Predicted effects of sequence changes in a nanobody against a DUF1540 domain-containing protein

The target is a DUF1540 domain-containing protein from Clostridiaceae.

Target sequence: MATKLMCSAGTCVNNISGLCTAKTINVHGIKARSSIDTECETFAEKGIKNALSNLVNMNIPGEIRQVFSRNSIEMSPEIQCQAINCSYNHNKLCAARNVQIYGPGAITSEGTECETFTSKS
Starting nanobody: QVQLVESGGGLVQAEGSLRLSCLVSGDVPPLYKIGWYRQAPGKQREFVARITSYDVIRYADSVRGRFTISKDNSKKTLYLQMGSLQPEDTAVYYCRLQTRLVYWGQGTQVTVSS

Predicted starting complex, target first:
């Protein structure tokens, strides 16, 4: 039912073992023509200040479900997306079943991208 | 192997201008993003501007309207035209290329005096 998200940006405060703990993420890419033109605006580098700032956006119910699930993704954010040229974008929400955010070693949002992006045109 | 070499840094008076260059050597895949980050003493490295192989441009809010990023594919060179420079723009400026791998340059110092 819900979108399942994996994220390689292990430097993000919301990343736990490739899963995202955020309630909501926002993907930027209004003029995107490919995945490299997109980025996760919700990215915040690991650190005490960012951990505290992101408490309000924690997906607590999803984290609880994930603890009880060994072999499936149960914790995933709602994905708001500005990339209107993406085939999965429905009214600025992502309708893809599986989303991959790529960004190993990212230090800002710009270092990330949505690999699932598929151009309409 | 890809290498990035920045140049064009220096000392400039407030309200002055500088143009930074980043020369890219090696084979770069057709899909990439390339841009500038900067790091002031005692601060974390921060995003400045970037352009993709599709010419899609992003600026940090702090530099929007003052800085212009561009590239010259024939010269394999990325530029950052910096105008209306202020002392808070003082930092080491780094060129960053992202393909499947991330490459950083060595940095070039920009110092803006009042």
């Amino acid at each position: 039912m819900a979108t399942k998200l994996m994220c390689s940006a292990g430097t993000c405060v919301n990343n736990i073992s490739g899963l995202c703990t955020a309630k909501t993420i926002n993907v930027h890419g209004i003029k995107a023509r490919s995945s490299i033109d997109t980025e996760c605006e919700t990215f915040a580098e690991k650190g005490i200040k960012n951990a505290l700032s992101n408490l309000v956006n924690m997906n607590i119910p999803g984290e609880i479900r994930q603890v009880f699930s060994r072999n499936s993704i149960e914790m995933s954010p709602e994905i708001q997306c500005q990339a209107i040229n993406c085939s999965y974008n429905h009214n600025k929400l992502c309708a893809a079943r599986n989303v991959q955010i790529y960004g190993p070693g990212a230090i800002t949002s710009e270092g990330t991208e949505c690999e699932t992006f598929t151009s309409k045109s | 192997q890809v290498q990035l070499v920045e140049s064009g840094g220096g000392l400039v008076q407030a309200e002055g201008s500088l143009r930074l260059s980043c020369l890219v050597s090696g084979d770069v895949p057709p899909l990439y993003k390339i841009g500038w980050y900067r790091q002031a003493p005692g601060k974390q490295r921060e995003f400045v501007a970037r352009i993709t192989s599709y010419d899609v441009i992003r600026y940090a809010d702090s530099v929007r309207g003052r800085f212009t990023i561009s590239k010259d594919n024939s010269k394999k060179t990325l530029y950052l035209q910096m105008g209306s420079l202020q002392p808070e723009d003082t930092a080491v400026y780094y060129c960053r290329l992202q393909t499947r791998l991330v490459y950083w340059g060595q940095g070039t110092q920009v110092t803006v005096s009042s």

Every structure and every binding effect described here is computed, and none has been measured; residues are numbered sequentially along each chain as shown.

1. In simulations of the complex with the target, the variant with Lys33 to Leu and Thr52 to Asn is predicted to bind less favorably than the starting nanobody, which serves as the first template. Position 33 is in CDR1 and position 52 in CDR2. Neither the template nor the variant settles into a reliable predicted placement on the target, so no contact can be credited to either residue, before or after. Leu33 gives up a positive charge and Asn52 exchanges one small polar side chain for another, but the structures do not explain the lower ranking. The template is unchanged.

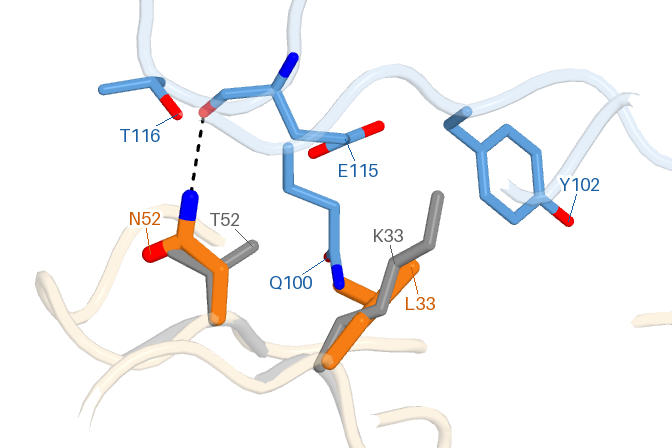
Close-up of Lys33 to Leu and Thr52 to Asn, with the old side chains in gray, the new ones in orange and target residues Gln100, Tyr102, Glu115 and Thr116 in blue; the old binder is laid onto the new pose. These views use one predicted model apiece and draw its polar contacts as dashes; the text follows the consensus of the predictions, so the two can differ.

2. The Tyr54 to Asn, Gln98 to Tyr variant should bind the target far more tightly than the template, according to the predictions. Position 54 is in CDR2 and position 98 in CDR3. With Tyr54 and Gln98 the template has no dependable pose; with both swaps a well-defined interface appears. The backbone of Asn54 hydrogen-bonds to target Arg33, while its side chain hydrogen-bonds to target Ser34 and Asp37 and lies against Arg33 and Asp37. Tyr98 rests on target Ile36, Gly111 and Glu113 and hydrogen-bonds to Glu113. A likely reason is that a compact amide suits this polar stretch of the target, while a tyrosine offers both an aromatic face and a hydroxyl. The swaps arrive together, so their shares cannot be separated. Both are carried forward in the new template.

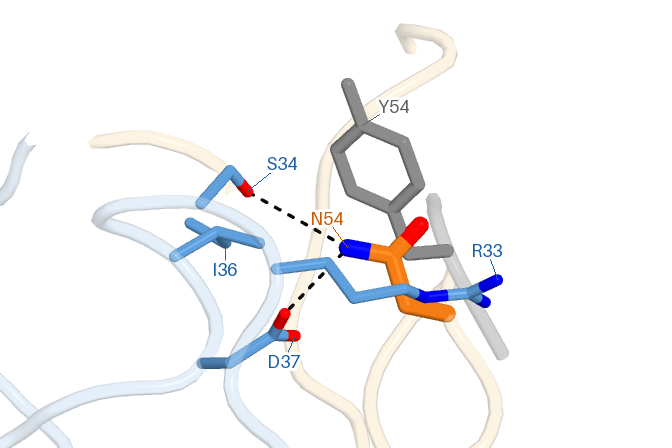
Close-up of Tyr54 to Asn, with target residues Arg33, Ser34, Ile36 and Asp37.

3. The model suggests that swapping Val56 to Ile and Arg58 to Lys, both in CDR2, leaves affinity for the target higher than before. Val56 in the template touches target Asp37; Ile56 keeps that contact and also reaches target Lys31. Arg58 forms salt bridges with target Glu39, Glu41 and Glu110 and lies against His28 and Glu41. Lys58 keeps all three salt bridges but now rests against Glu110 instead. Elsewhere, the binder's Tyr37 trades a hydrogen bond to Glu110 for contact with Ile107, which the binder's Arg45 also meets. The gain may come partly from the larger Ile side chain covering more of the target, with the positive charge at 58 preserved, but neither swap is tested alone. Both enter the template.

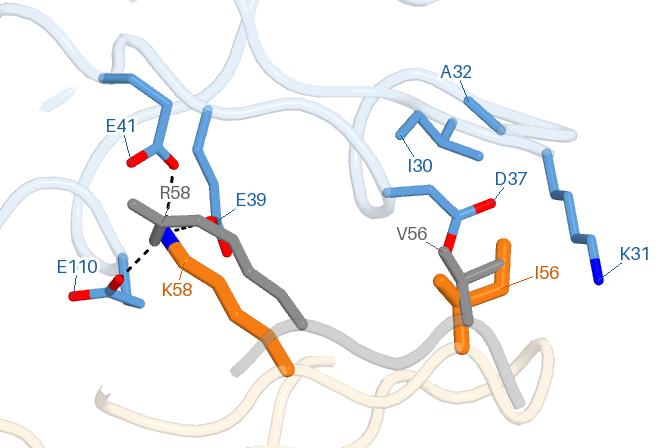
Close-up of Arg58 to Lys and Val56 to Ile, with target residues Ile30, Lys31, Ala32, Asp37, Glu39, Glu41 and Glu110.

4. In this binder, combining Lys33 to Arg in CDR1 with Ser53 to Tyr in CDR2 is predicted to reduce binding severely. Lys33 in the template hydrogen-bonds to the target backbone at Thr38, Glu110 and Thr112 and forms a salt bridge with Glu39. Arg33 keeps these and adds a backbone hydrogen bond at Ile36 and a salt bridge with Glu110. Ser53 makes only slight contact with target Ile36, whereas Tyr53 covers it and hydrogen-bonds to Ser34. Against these gains, neighboring Asn54 loses its hydrogen bond to Ser34 and its packing against Asp37. Perhaps the bulky tyrosine crowds Asn54 out of its earlier position. Even so, the new contacts look rich, and they do not account for so large a drop. The template stands.

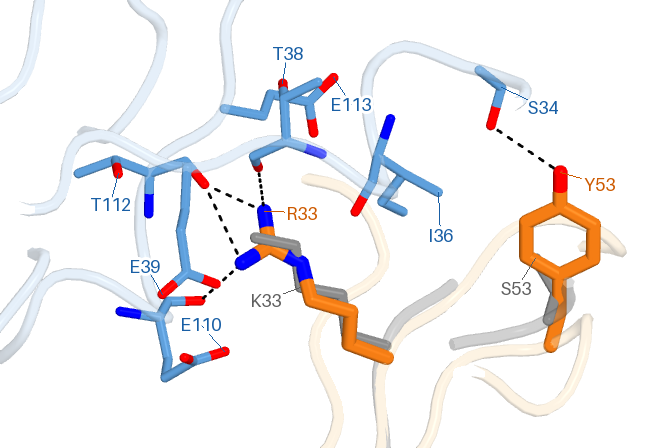
Close-up of Lys33 to Arg and Ser53 to Tyr, with target residues Ser34, Ile36, Thr38, Glu39, Glu110, Thr112 and Glu113.

5. In simulations of the complex with the target, the variant pairing Lys33 to Arg in CDR1 with Arg96 to Tyr in CDR3 is predicted to bind less favorably than the template. Arg33 again hydrogen-bonds to the target backbone at Ile36, Thr38, Glu110 and Thr112, but here it loses the salt bridge with Glu39 that Lys33 makes. Arg96 only grazes target Glu110 and Gly111, and Tyr96 does little more than graze Glu110. Lys58 also loses its packing against Glu110, while the binder's Arg50 gains a salt bridge to that same residue. The larger arginine may redistribute the charge pairing around Glu110 without a net benefit, though the pair of swaps leaves its individual effect open. Neither swap is kept.

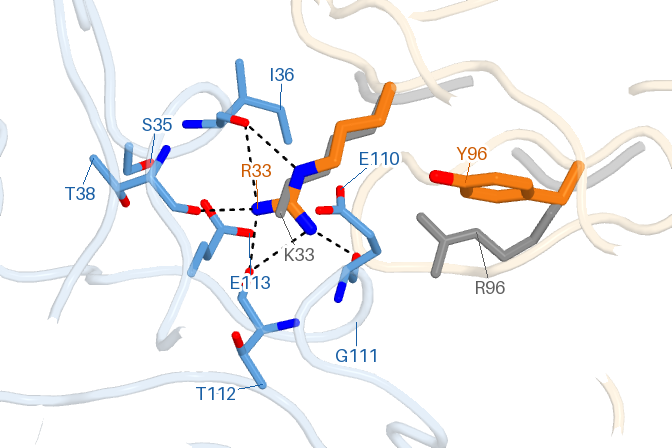
Close-up of Lys33 to Arg and Arg96 to Tyr, with target residues Ser35, Ile36, Thr38, Glu110, Gly111, Thr112 and Glu113.

6. The variant with Arg50 to Ser and Lys58 to Gly in CDR2, and Tyr98 to Arg and Arg100 to Lys in CDR3, should bind the target less tightly than the template, on the computed ranking. Arg50 loses its salt bridge with target Glu39, and Ser50 only brushes Glu110. Lys58 gives up its salt bridges with Glu39, Glu41 and Glu110, and Gly58 has no lasting contact. Arg98 forms a salt bridge with Glu113 but loses the packing of Tyr98 on Ile36 and Glu113. Lys100 loses the salt bridges of Arg100 with Glu113 and Glu115, though its backbone now hydrogen-bonds to Tyr102. Removing positive charge opposite a cluster of target acids is a plausible cause, but four simultaneous swaps prevent any finer assignment. The template is retained.

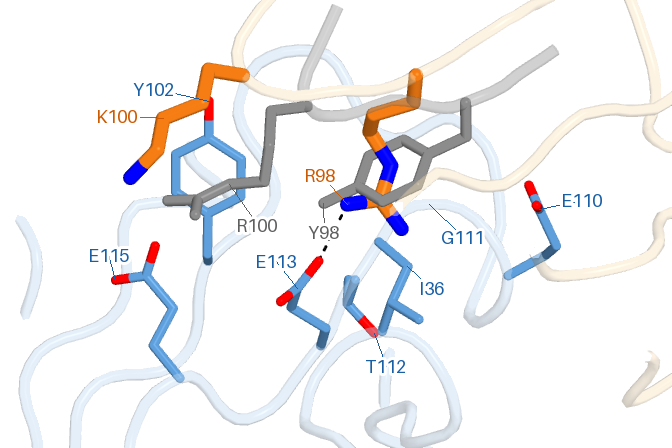
Close-up of Tyr98 to Arg and Arg100 to Lys, with target residues Ile36, Tyr102, Glu110, Gly111, Thr112, Glu113 and Glu115.

7. The model suggests that Leu31 to His and Tyr32 to Trp in CDR1, with Ser53 to Ile in CDR2 and Arg96 to Thr in CDR3, leave affinity for the target higher than before. Leu31 lies on target Ile36; His31 keeps that contact, extends to Glu113 and hydrogen-bonds to it. Positions 32 and 53 touch Ile36 only lightly before and after, and Thr96 loses even the faint contacts of Arg96. Around them, the binder's Thr52 now packs on Ile36 and Lys58 on Glu39, while Lys33 gives up its salt bridge with Glu39 and its hydrogen bond to the backbone of Thr38. The clearest direct gain is at 31, where a polar ring can pair with an acid as leucine cannot, but the group is not dissected. All four swaps are carried forward.

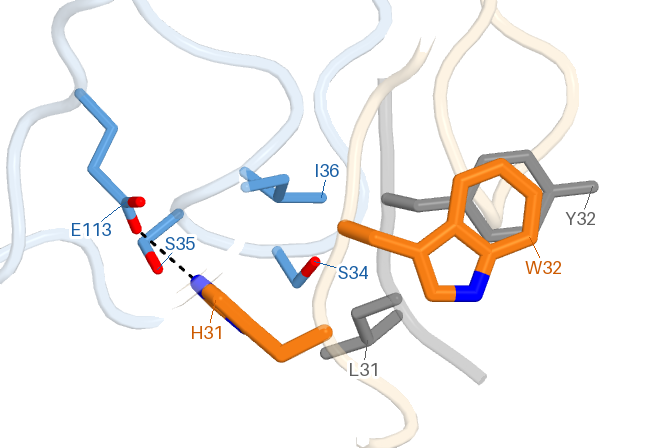
Close-up of Leu31 to His and Tyr32 to Trp, with target residues Ser34, Ser35, Ile36 and Glu113.

8. In this binder, His31 to Tyr in CDR1 together with Thr52 to Leu in CDR2 is predicted to reduce binding drastically. In the template, His31 packs on target Ile36 and Glu113 and hydrogen-bonds to Glu113, while Thr52 packs on Ile36 and Asp37 and hydrogen-bonds to Asp37. With Tyr31 and Leu52 the predicted complex loses its defined arrangement, so no replacement contacts can be read. Leucine cannot hydrogen-bond to Asp37 through its side chain, which may contribute; the part played by Tyr31 is unclear. The template does not change.

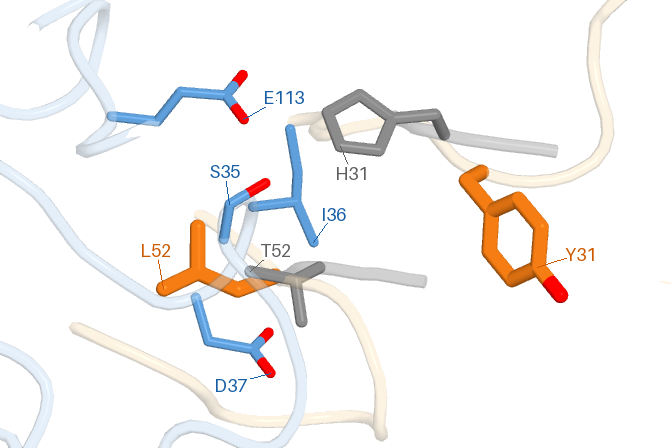
Close-up of His31 to Tyr and Thr52 to Leu, with target residues Ser35, Ile36, Asp37 and Glu113; the variant is laid onto the earlier design's pose.

9. In simulations of the complex with the target, the variant with Asn54 to Val in CDR2 and Tyr98 to Trp in CDR3 is predicted to bind far less favorably than the template. Asn54 holds target Ser34 and Asp37 through side-chain hydrogen bonds and Arg33 through its backbone. Tyr98 in this template packs on Gly111. After the swaps no trustworthy interface remains. Valine is similar in size to asparagine but has no polar group to offer Ser34 or Asp37, a probable factor, although Trp98 may also contribute. Both swaps are dropped.

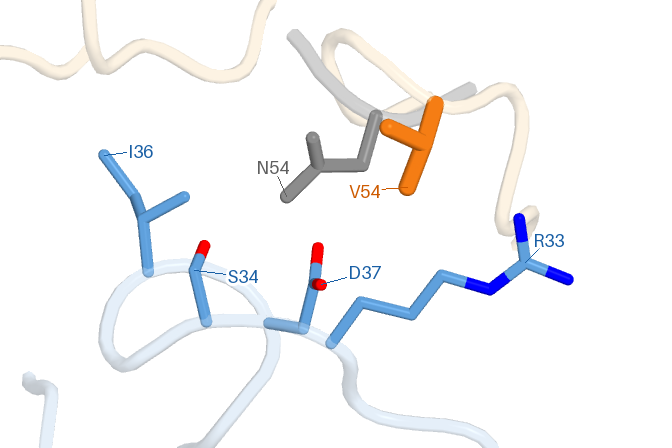
Close-up of Asn54 to Val, with target residues Arg33, Ser34, Ile36 and Asp37.

10. The variant with Arg50 to Val, Thr52 to Phe and Asn54 to Glu in CDR2, plus Arg100 to Met in CDR3, should bind the target much less tightly than the template, as modelled. The template's Arg50 forms a salt bridge with target Glu39 and packs on Glu110, Thr52 and Asn54 both hydrogen-bond to Asp37, and the backbone of Arg100 hydrogen-bonds to Tyr102. None of this survives in a dependable pose. Glu54 would place a negative charge near the negative Asp37, so repulsion is one likely contributor among four changes. The template remains in place.

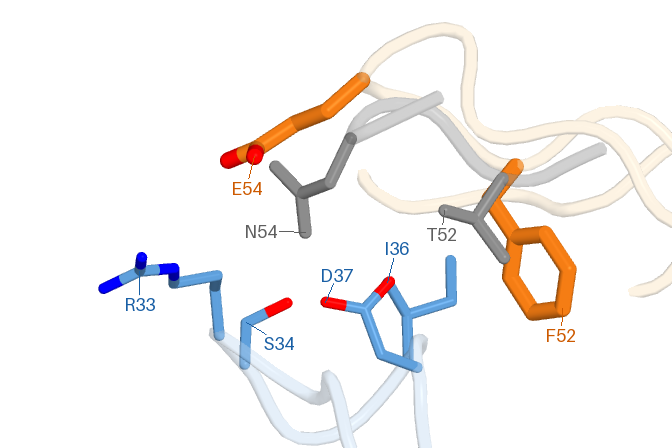
Close-up of Asn54 to Glu and Thr52 to Phe, with target residues Arg33, Ser34, Ile36 and Asp37.

11. The model suggests that Lys58 to Arg in CDR2 with Val102 to Asn in CDR3 leaves affinity for the target about where it was. Arg58 keeps the salt bridges of Lys58 with target Glu39, Glu41 and Glu110, shifting its packing to His28 and Glu41. Val102 packs on Gly105; Asn102 does so too, adding contact with Gly111 and hydrogen bonds to the backbone of Pro104 and Gly111. Meanwhile the binder's Tyr37 loses a hydrogen bond to Thr108, and the backbone of Arg100 loses its bond to Tyr102. Preserved charge at 58 fits the level result, with gains and losses elsewhere perhaps offsetting. The swaps are not adopted.

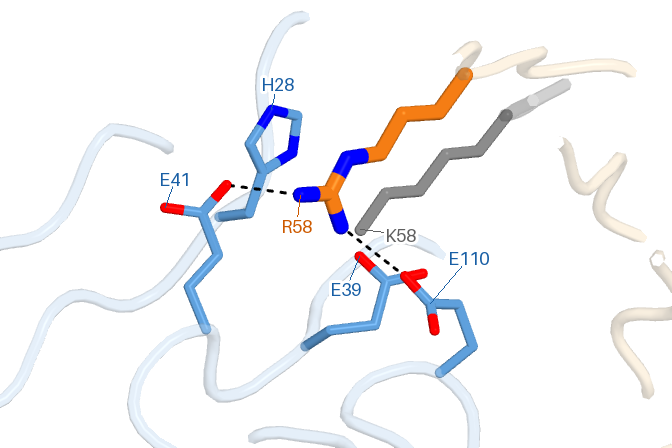
Close-up of Lys58 to Arg, with target residues His28, Glu39, Glu41 and Glu110.

12. In this binder, Lys33 to Thr in CDR1 with Asn54 to Val in CDR2 is predicted to reduce binding greatly. Lys33 packs on target Ile36, and its side chain hydrogen-bonds to the backbone of Glu110 and Thr112; Asn54 bonds to Arg33, Ser34 and Asp37. The variant has no well-defined pose. Threonine is shorter and uncharged, so it probably cannot replace lysine's reach, and valine again lacks the polar group of asparagine. Which loss matters more is not resolved. The template is kept.

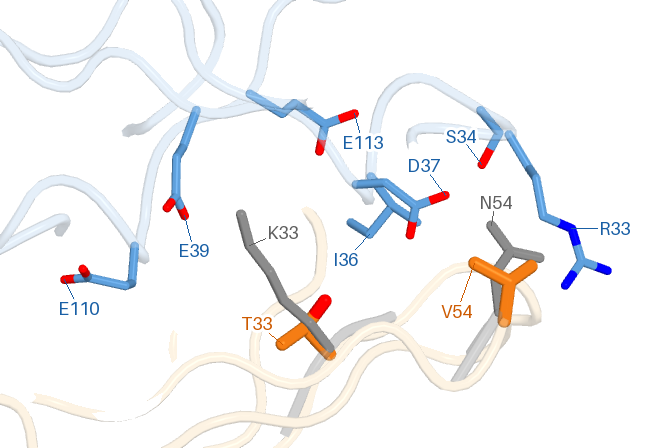
Close-up of Asn54 to Val and Lys33 to Thr, with target residues Arg33, Ser34, Ile36, Asp37, Glu39, Glu110 and Glu113; the variant is laid onto the earlier design's pose.

13. In simulations of the complex with the target, the variant with His31 to Leu in CDR1 and Thr96 to Arg in CDR3 is predicted to bind far less favorably than the template. Leu31 finds no stable partner, losing the packing of His31 on target Ile36 and Glu113 and its hydrogen bond to Glu113. Thr96 has no contact to lose, and Arg96 only skims Gly105 and Ile107. The binder's Val102 also leaves Gly105, while Phe47 gains contact with Thr108 and Tyr98 with Glu110. Leucine's inability to hydrogen-bond to Glu113 may matter, but the contacts lost seem too few for the size of the drop. Neither swap is taken up.

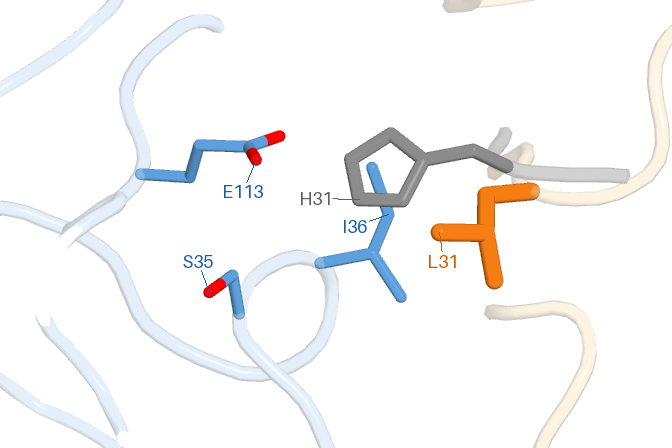
Close-up of His31 to Leu, with target residues Ser35, Ile36 and Glu113.

14. The variant with His31 to Met in CDR1 and Arg50 to Ile in CDR2 should bind the target about as well as the template, by prediction. Met31 stays on target Ile36 but gives up the packing and hydrogen bond to Glu113. Ile50 loses the salt bridge of Arg50 with Glu39 yet still packs on Glu110. Small gains appear nearby, with the binder's Ile56 meeting Lys31 and Tyr98 meeting Glu110. Retained nonpolar contact may offset the lost polar pairing. The template carries on unchanged.

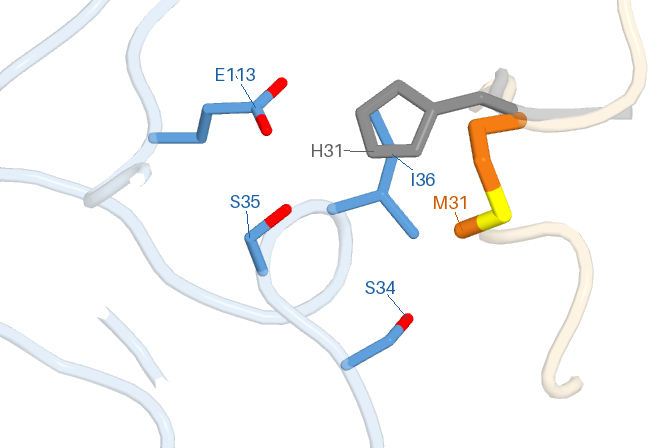
Close-up of His31 to Met, with target residues Ser34, Ser35, Ile36 and Glu113.

15. The model suggests that Arg50 to Lys in CDR2 with Arg100 to Phe in CDR3 leaves affinity for the target roughly where it was. Lys50 reproduces both the salt bridge with target Glu39 and the packing on Glu110, as expected when one positive side chain replaces another. Phe100 retains the hydrogen bond to Tyr102, which comes from the backbone and so does not depend directly on the side chain's identity. The template is again retained.

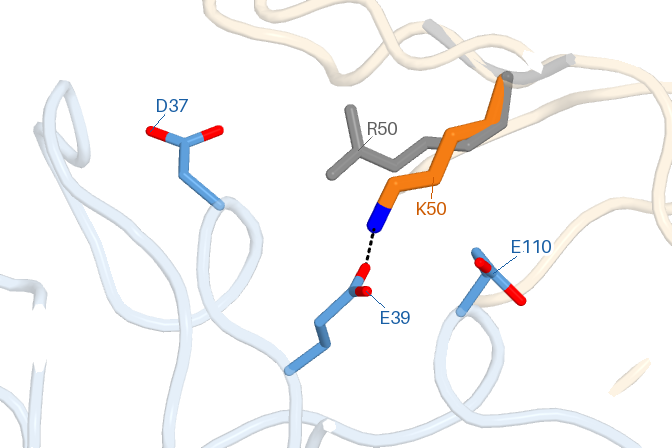
Close-up of Arg50 to Lys, with target residues Asp37, Glu39 and Glu110.

16. In this binder, Lys33 to Asp in CDR1 with Asn54 to Ser in CDR2 is predicted to reduce binding very strongly. The template's Lys33 contacts, on Ile36 and the backbone of Glu110 and Thr112, and those of Asn54 with Arg33, Ser34 and Asp37, all disappear along with any reliable pose. Asp33 would put a negative charge near target Glu39 and Glu110, where repulsion is likely. Ser54 is still polar but shorter than asparagine, and may not reach the same partners. The two effects cannot be told apart, and neither swap is retained.

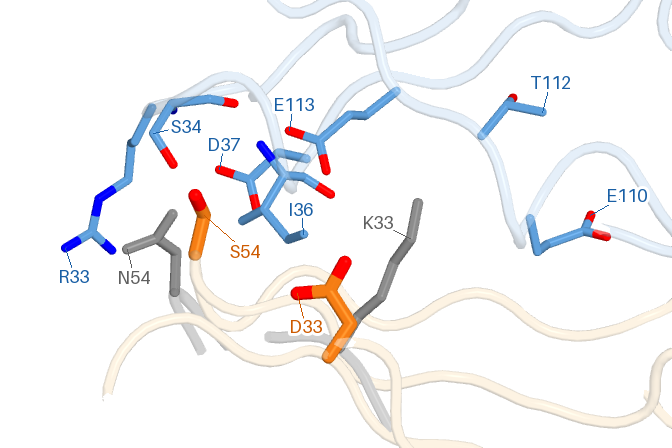
Close-up of Lys33 to Asp and Asn54 to Ser, with target residues Arg33, Ser34, Ile36, Asp37, Glu110, Thr112 and Glu113; the variant is laid onto the earlier design's pose.

The overall best design is the template set in paragraph 7, predicted to bind far better than the starting nanobody. It carries His31, Trp32, Ile53, Asn54, Ile56, Lys58, Thr96 and Tyr98.

Final design: QVQLVESGGGLVQAEGSLRLSCLVSGDVPPHWKIGWYRQAPGKQREFVARITINDIIKYADSVRGRFTISKDNSKKTLYLQMGSLQPEDTAVYYCTLYTRLVYWGQGTQVTVSS

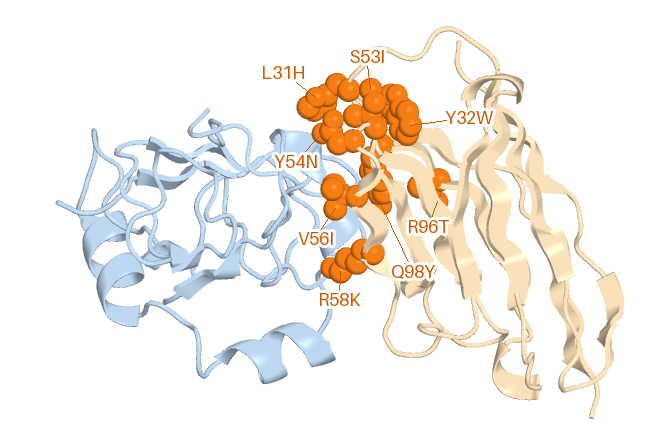
The whole final complex, with the target in pale blue, the binder in pale orange and the side chains that differ from the start shown as orange spheres.

The predictions favor a binder that meets this target's acidic surface with positive and polar side chains around a small nonpolar contact at Ile36. Position 54 favors asparagine: every variant replacing it, with valine, glutamate or serine, loses its defined pose, though always alongside another swap. Position 33 favors lysine; leucine, arginine, threonine and aspartate all appear in lower-ranked variants, again never alone. Position 52 favors threonine, which touches Ile36 and hydrogen-bonds to Asp37, over the asparagine, leucine and phenylalanine tried in combinations.

At 58, a positive side chain facing Glu39, Glu41 and Glu110 is favored, and lysine and arginine appear interchangeable. Position 50 is more tolerant: lysine and even isoleucine occur in variants ranked level with the template, while serine and valine occur only in weaker groups. Histidine at 31 gains Glu113, and methionine seems acceptable, but tyrosine and leucine accompany large predicted losses there. Tyrosine at 98 is favored over the arginine and tryptophan tried, and isoleucine at 56 is compatible with the best design. Positions 100 and 102 accept phenylalanine and asparagine respectively without a clear change.

What the predictions advise against is negative charge at 33 or 54, nonpolar replacements at 52 or 54, and a bulky tyrosine at 53, with the caution that each was seen only in company. Rich contacts alone are not a sufficient guide, as the variant in paragraph 4 shows.